Engineer: The target is a carboxymuconolactone decarboxylase-like domain-containing protein from Gammaproteobacteria: MQKRIDISGLQTKAIEAMMGLENYVSGSELPATLKELIKLRASMINNCAYCIQMHTPVAQQSGITVQRLMALAAWQESPLFSDVECAVLAMTDEMTLIADQGLPEATYNRCIELLGETATAQCMMQIVTINAWNRIAISTKMEHAS

The starting minibinder is: SDFDRAEELLQRLLRSPSNDDLRRFAATMRRVFRDNGAPKELKELFEKELKAALEALDADHSQIYAFLSVFGFVLQSIRRQAQ

Co-folded model of the target and the binder:
Amino acid sequence: MQKRIDISGLQTKAIEAMMGLENYVSGSELPATLKELIKLRASMINNCAYCIQMHTPVAQQSGITVQRLMALAAWQESPLFSDVECAVLAMTDEMTLIADQGLPEATYNRCIELLGETATAQCMMQIVTINAWNRIAISTKMEHAS
Amino acid sequence: SDFDRAEELLQRLLRSPSNDDLRRFAATMRRVFRDNGAPKELKELFEKELKAALEALDADHSQIYAFLSVFGFVLQSIRRQAQ
Repeated sequence: MQKRIDISGLQTKAIEAMMGLENYVSGSELPATLKELIKLRASMINNCAYCIQMHTPVAQQSGITVQRLMALAAWQESPLFSDVECAVLAMTDEMTLIADQGLPEATYNRCIELLGETATAQCMMQIVTINAWNRIAISTKMEHAS
Repeated sequence: SDFDRAEELLQRLLRSPSNDDLRRFAATMRRVFRDNGAPKELKELFEKELKAALEALDADHSQIYAFLSVFGFVLQSIRRQAQ
């Protein structure tokens, strides 16, 4: 099987840039559960098994039950997510699938209404950061631990 | 292998951060870097961010998770090249 490139060995400055994004999102004041819901939902949409495995333990430690983790795949039909969580999950879906319709005005306005500008920006940056990891991990065919 | 040990320590840290496991992870990662010819700049970044993670351990676990997310990816990248 042909191996794909190793960005960490070839491009240390790229890893440093990713560390900068991670330090930013870890410092944001968003609830830990919200950050983990964003990361897992984006990773599900992008089919990134590596990222799902990486973030599941931290999501559970933040208090997300197994029922909510499983329901995340169909969050729109689930009563297990708050209005804030639903707004953020909608934004996560739409920004992850950005080429479909961008970020629709209704979703943007709902996030502003429920979270305010600062937290909405922090959610947007969390979404961008996890999507960057999803793309890198998938494109380099990263394997997760068993 | 040092890859298996680093991954085991990573998984333990993701479930429950501790000073001892973070230092053991660091020692194991240093061996991984040495044995696989990691670039000097990557090793320097690791030590800088490890220092920050150790300083944050008793205050803020989110910095530990940020460190582990990045260097968990680095670990797997190096492991795949070594195969």

Where do they meet?

Analyst: Mainly, binder helices 3 and 4 cover the target's stretch from Lys3 to Ser26, its Tyr50 and Trp133, and its tail around Met142. All structures and shifts in binding here are computed, not measured.

Engineer: Changes are always in the binder, and the partners they touch are the target's. What about serine in place of Leu42, arginine in place of Tyr65, histidine in place of Ser77 and asparagine in place of Gln83? Leu42 rests against Ser8 and Thr12, while the others hydrogen-bond to Gln61, Asp6 and Lys3, respectively.

Analyst: This is predicted to impair binding severely. Binder Ser42 and His77 gain hydrogen bonds, but Arg65 loses the one to Gln61. The new bonds may not repay the loss of leucine's nonpolar surface.

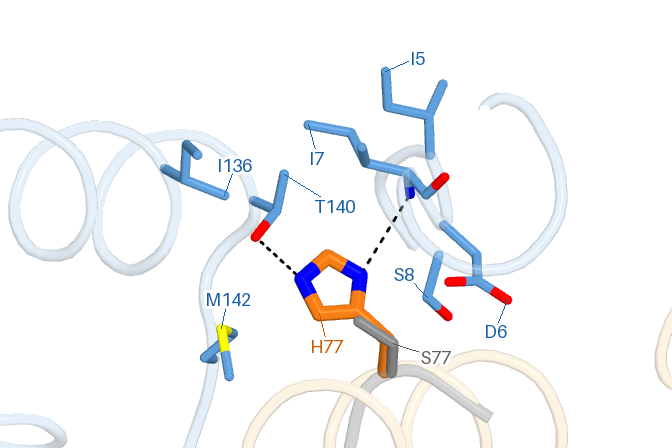
Histidine in place of Ser77 near target Asp6 and Thr140, with the old side chain gray, the new orange and the target blue. In every panel, a dashed line is a polar contact in that particular model; the description keeps to bonds found in a majority of the models.

Engineer: And isoleucine in place of Glu7, Gln11 and Arg80, with leucine in place of Phe73? Phe73 nestles among Tyr50, Trp133, Ile136, Ala137 and Met142, and Arg80 bonds to Thr140's backbone.

Analyst: The design is inferior by the score. Leu73 no longer reaches Ala137, and Ile80 lacks the hydrogen bond. Leucine may underfill the pocket.

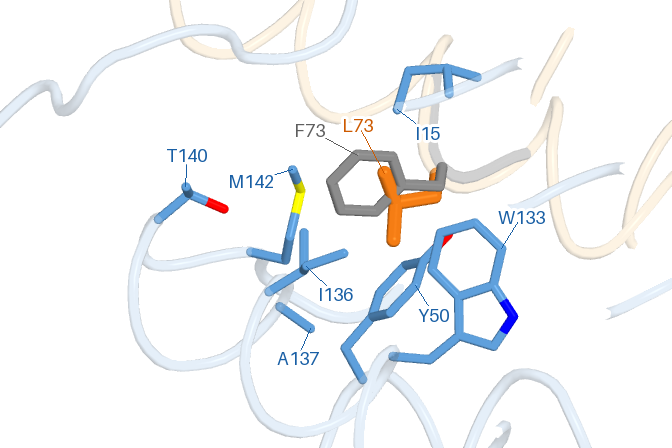
Leucine in place of Phe73, near target Tyr50, Trp133 and Ala137.

Engineer: Consider methionine in place of Leu42, arginine in place of Glu49, tyrosine in place of Val70 and histidine in place of Gln83. Glu49 bonds to Asn23, and Val70 sits against Met19, Glu22 and Trp133.

Analyst: That is computed to be strongly unfavorable, and no reliable binding arrangement emerges. Tyrosine might overcrowd valine's space, but there are no contacts to confirm it.

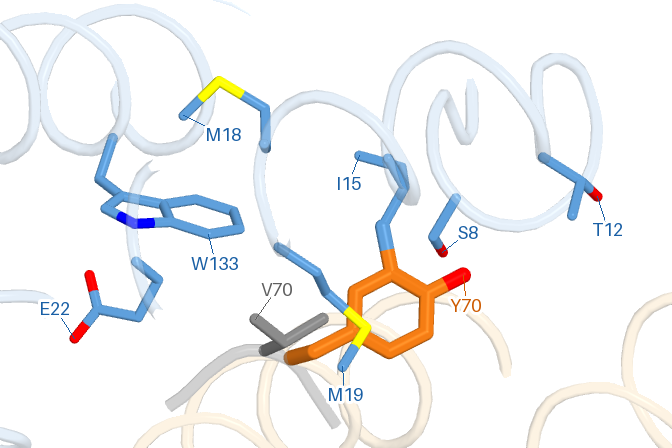
Tyrosine in place of Val70, near target Met19, Glu22 and Trp133.

Engineer: What about aspartate in place of Glu7, arginine in place of Glu41 and histidine in place of Gln76? These touch Ala145, Thr12, and Tyr50 with Met142, respectively.

Analyst: They are predicted to improve binding, and this becomes the parent. Arg41 reaches Lys13 and forms a salt bridge with Glu16, while His76 hydrogen-bonds to Tyr50. Either could help, since a cation suits the acidic Glu16 and histidine can pair with tyrosine's hydroxyl.

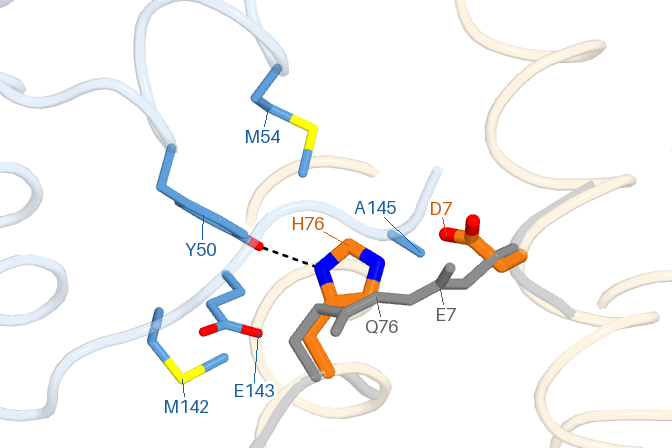
Histidine in place of Gln76 and aspartate in place of Glu7, near target Tyr50 and Ala145.

Engineer: On that parent, take tyrosine in place of Leu45, glutamate in place of Asp60 and phenylalanine in place of Gln63. Leu45 lies against Ile15 and Glu16, and the others graze Ser26.

Analyst: The set is computed to be unfavorable. Tyr45 trades Ile15 for Met19, and binder Glu49 loses its bond to Asn23. The ring may fit less well than leucine.

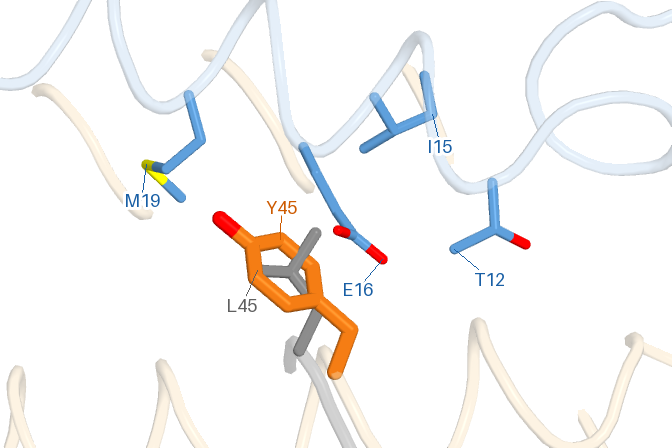
Tyrosine in place of Leu45, near target Ile15, Glu16 and Met19.

Engineer: And valine in place of Asp7, tyrosine in place of Arg15 and Arg80, and phenylalanine in place of Tyr65? Arg15 skims Pro57, Tyr65 meets Val58, and Arg80 now bonds to Lys141's backbone.

Analyst: Predicted binding is about unchanged, so the parent stays. Tyr15 bonds to Gln60 and Tyr80 leans on Lys3, perhaps offsetting lost bonds to Lys141 and from binder His76 to Tyr50.

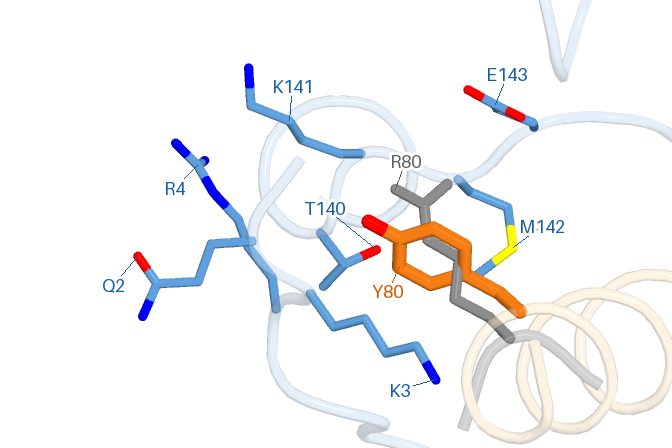
Tyrosine in place of Arg80, near target Lys3 and Lys141.

Engineer: How about phenylalanine in place of Asp7, threonine in place of Phe71, serine in place of Val74 and tryptophan in place of Gln81? These touch Ala145, Met19 (lightly), Ser8 and Asp6, respectively.

Analyst: By the score, it is far inferior. Ser74 bonds to Ser8, but Thr71 loses touch and Trp81 finds no new partner. Smaller polar residues may weaken the nonpolar face of helix 4.

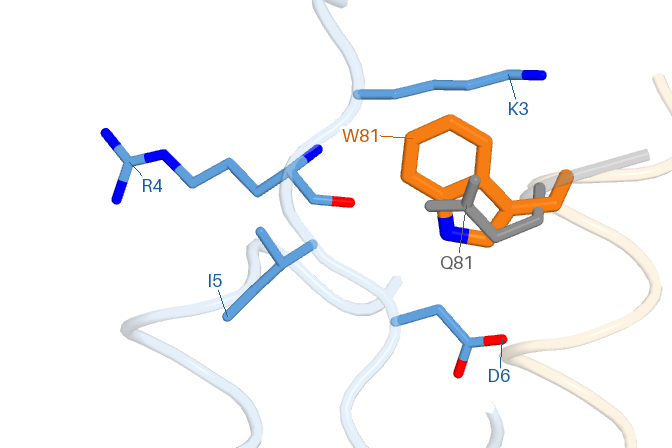
Tryptophan in place of Gln81, near target Lys3 and Asp6.

Engineer: Consider glutamate in place of Lys40, arginine in place of Lys48 and Gln63, and threonine in place of Ser69. Neither lysine has a steady partner, Gln63 brushes Ser26, and Ser69 brushes Glu22 and His55.

Analyst: This combination is computed to be favorable and is carried forward as the parent. Arg48 also forms a salt bridge with Glu16, and Thr69 settles against Glu22 and Trp133. Arginine's reach and threonine's extra methyl are plausible contributors, though neither is isolated.

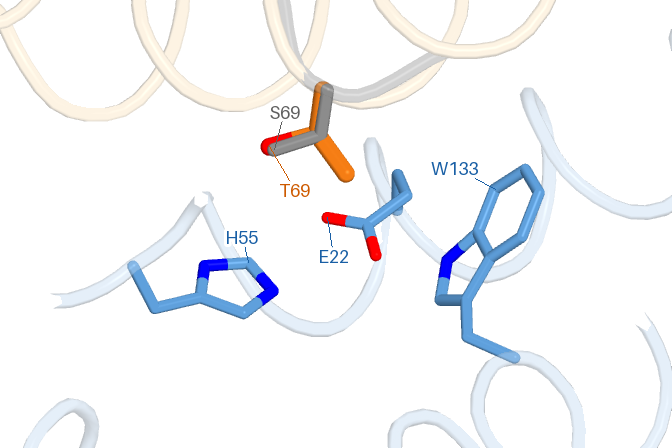
Threonine in place of Ser69, near target Glu22, His55 and Trp133.

Engineer: What follows from threonine in place of Leu10, leucine in place of Phe67 and valine in place of Arg80? Leu10 grazes Met54, Phe67 grazes Met19, and Arg80 bonds to Lys141.

Analyst: The changes are predicted to impair binding. The Lys141 bond goes, and binder Tyr65 and Thr69 lose Val58 and Trp133. Smaller side chains may let the helices shift.

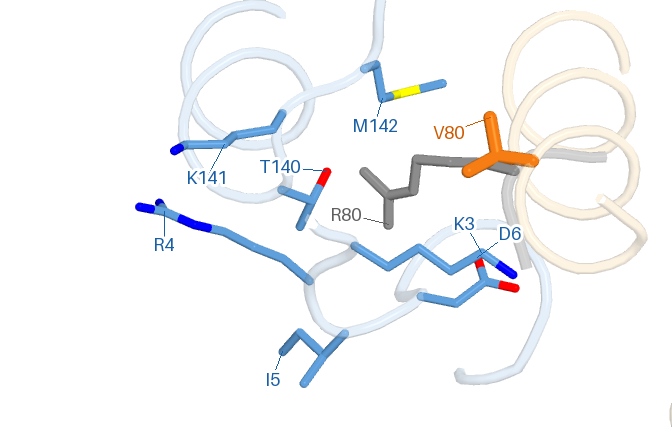
Valine in place of Arg80, near target Lys3 and Lys141.

Engineer: And threonine in place of Arg15, asparagine in place of Val74, methionine in place of Ser77 and histidine in place of Gln81? Val74 meets Ser8, Ser77 bonds to Asp6, and Gln81 lies against Asp6.

Analyst: That scores as inferior to the parent. Met77 spreads over Ile7, Ser8 and Thr140 but loses the Asp6 bond, and Asn74 hardly reaches Ser8. Added contact may not compensate for either loss.

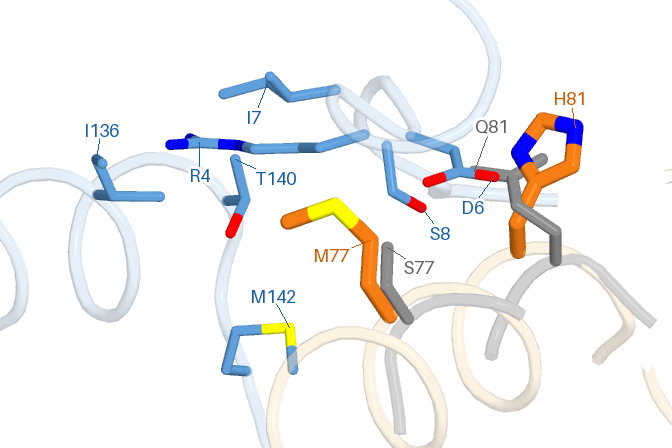
Methionine in place of Ser77 and histidine in place of Gln81, near target Asp6 and Thr140.

Engineer: What about glutamate in place of Asp7, aspartate in place of Thr69 and phenylalanine in place of Leu75? Thr69 touches Glu22 and Trp133, while the others have little or no contact.

Analyst: The design is computed to be roughly neutral, and the parent stands. Asp69 loses Trp133 and brings a like charge near Glu22. The contacts do not clearly explain why this is tolerated.

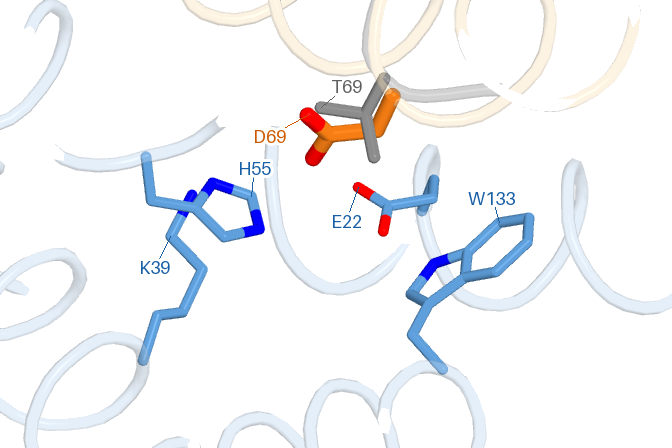
Aspartate in place of Thr69, near target Glu22 and Trp133.

Engineer: Take serine in place of Arg41 and Gly72, and methionine in place of Leu45. Arg41 pairs with Glu16, Leu45 covers Ile15, and Gly72 skims Tyr50 and Met54.

Analyst: The computed effect is unfavorable. Ser41 bonds to Thr12, Ser72 bonds to Tyr50 and Met45 adds Met19. However, position 41 loses its salt bridge and binder Phe73 slips off Tyr50's side, which may outweigh those gains.

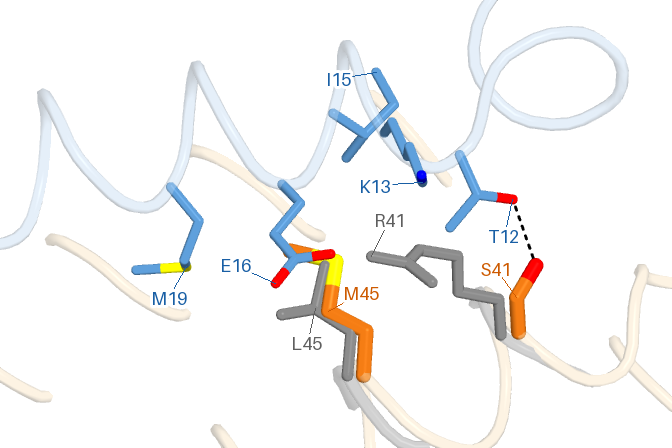
Methionine in place of Leu45 and serine in place of Arg41, near target Thr12, Ile15 and Glu16.

Engineer: And asparagine in place of Leu45, glutamate in place of Arg48, phenylalanine in place of Arg63 and lysine in place of Arg80? Leu45 touches Ile15, Arg48 pairs with Glu16, and Arg80 bonds to Lys141.

Analyst: Binding is predicted to be greatly impaired. Lys80 gains a salt bridge with Glu143, but Asn45 loses Ile15 and Glu48 abandons Glu16. Losing nonpolar cover and charge pairing together probably dominates.

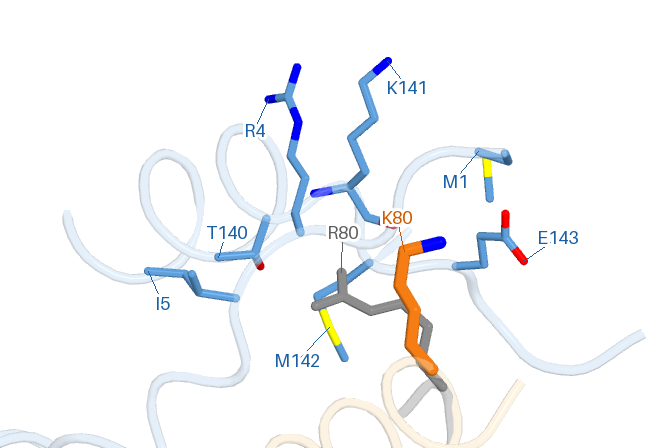
Lysine in place of Arg80, near target Lys141 and Glu143.

Engineer: How about leucine in place of Arg15 and Phe73, with aspartate in place of Gln81? Phe73 touches Ile15, Tyr50, Trp133, Ile136 and Met142, and Gln81 adjoins Asp6.

Analyst: It is inferior by the score. Leu73 keeps only Trp133 and its backbone bond to Tyr50, again suggesting an underfilled pocket. Asp81 may also repel the target's Asp6.

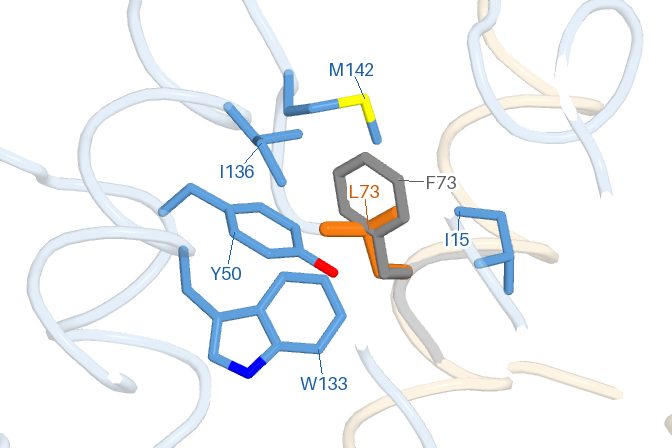
Leucine in place of Phe73, near target Ile15, Trp133 and Met142.

Engineer: Consider tyrosine in place of Phe67, leucine in place of Phe71 and alanine in place of Gln81. Both rings graze Met19, and Gln81 meets Lys3 and Asp6.

Analyst: These changes are computed to be unfavorable. Ala81 keeps its backbone bond to Lys3 but loses Asp6, and Leu71 loses Met19. The shorter side chains may cover too little.

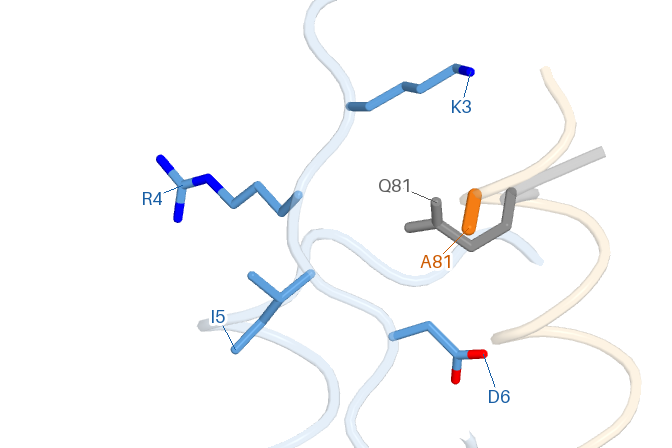
Alanine in place of Gln81, near target Lys3 and Asp6.

Engineer: What about glutamate in place of Asp7, methionine in place of Arg15, valine in place of Pro39 and asparagine in place of Phe71? Pro39 rests against Gly9, and the others touch the target only faintly.

Analyst: This is predicted to impair binding heavily, leaving no trustworthy placement. The contacts cannot explain it, though Pro39 or Phe71 may support the binder's own fold.

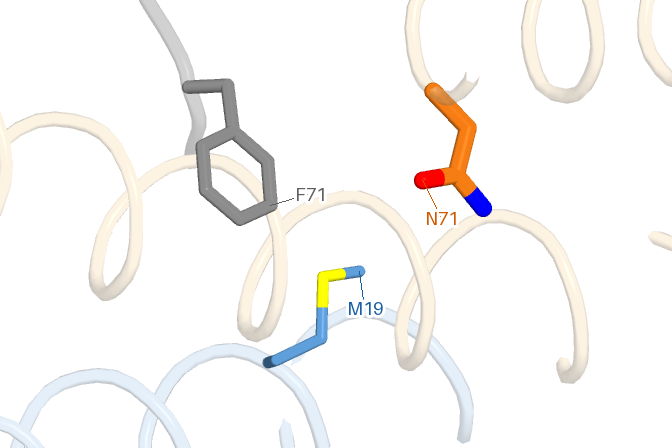
Asparagine in place of Phe71 near target Met19, with the variant overlaid on the parent's pose.

Engineer: Which design is best overall?

Analyst: The current parent, which is superior to the start by the score and has a confidently predicted interface. It carries Asp7, Glu40, Arg41, Arg48, Arg63, Thr69 and His76: SDFDRADELLQRLLRSPSNDDLRRFAATMRRVFRDNGAPERLKELFERELKAALEALDADHSRIYAFLTVFGFVLHSIRRQAQ

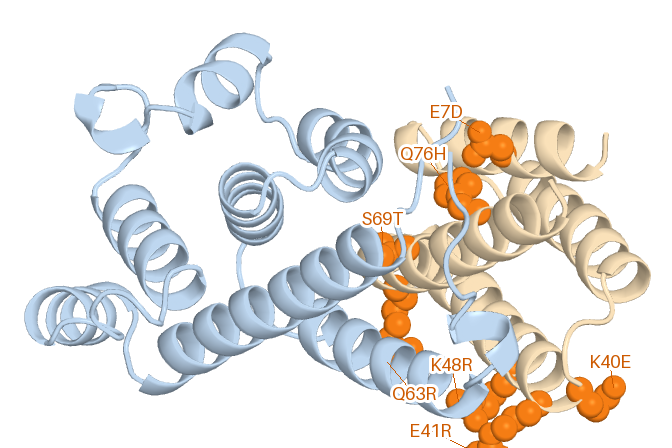
The final complex, with the target pale blue, the binder pale orange and side chains differing from the start as orange spheres.

Engineer: What does this target want from a binder?

Analyst: The predictions favor a nonpolar center: binder Phe73 filling the pocket by target Tyr50 and Trp133, compact valines at 70 and 74, and leucines at 42 and 45 against target Thr12 and Ile15. Around it, they favor arginines at 41 and 48 facing target Glu16, His76 bonding to target Tyr50, and Ser77 and Gln81 beside target Asp6. Binder positions 7 and 69 seem more tolerant.

Since changes come in groups, each preference is an inference. The predictions argue against shrinking binder Phe71 or Phe73, making the central residues polar, enlarging Val70 or Ser77, and removing positive charge near target Glu16.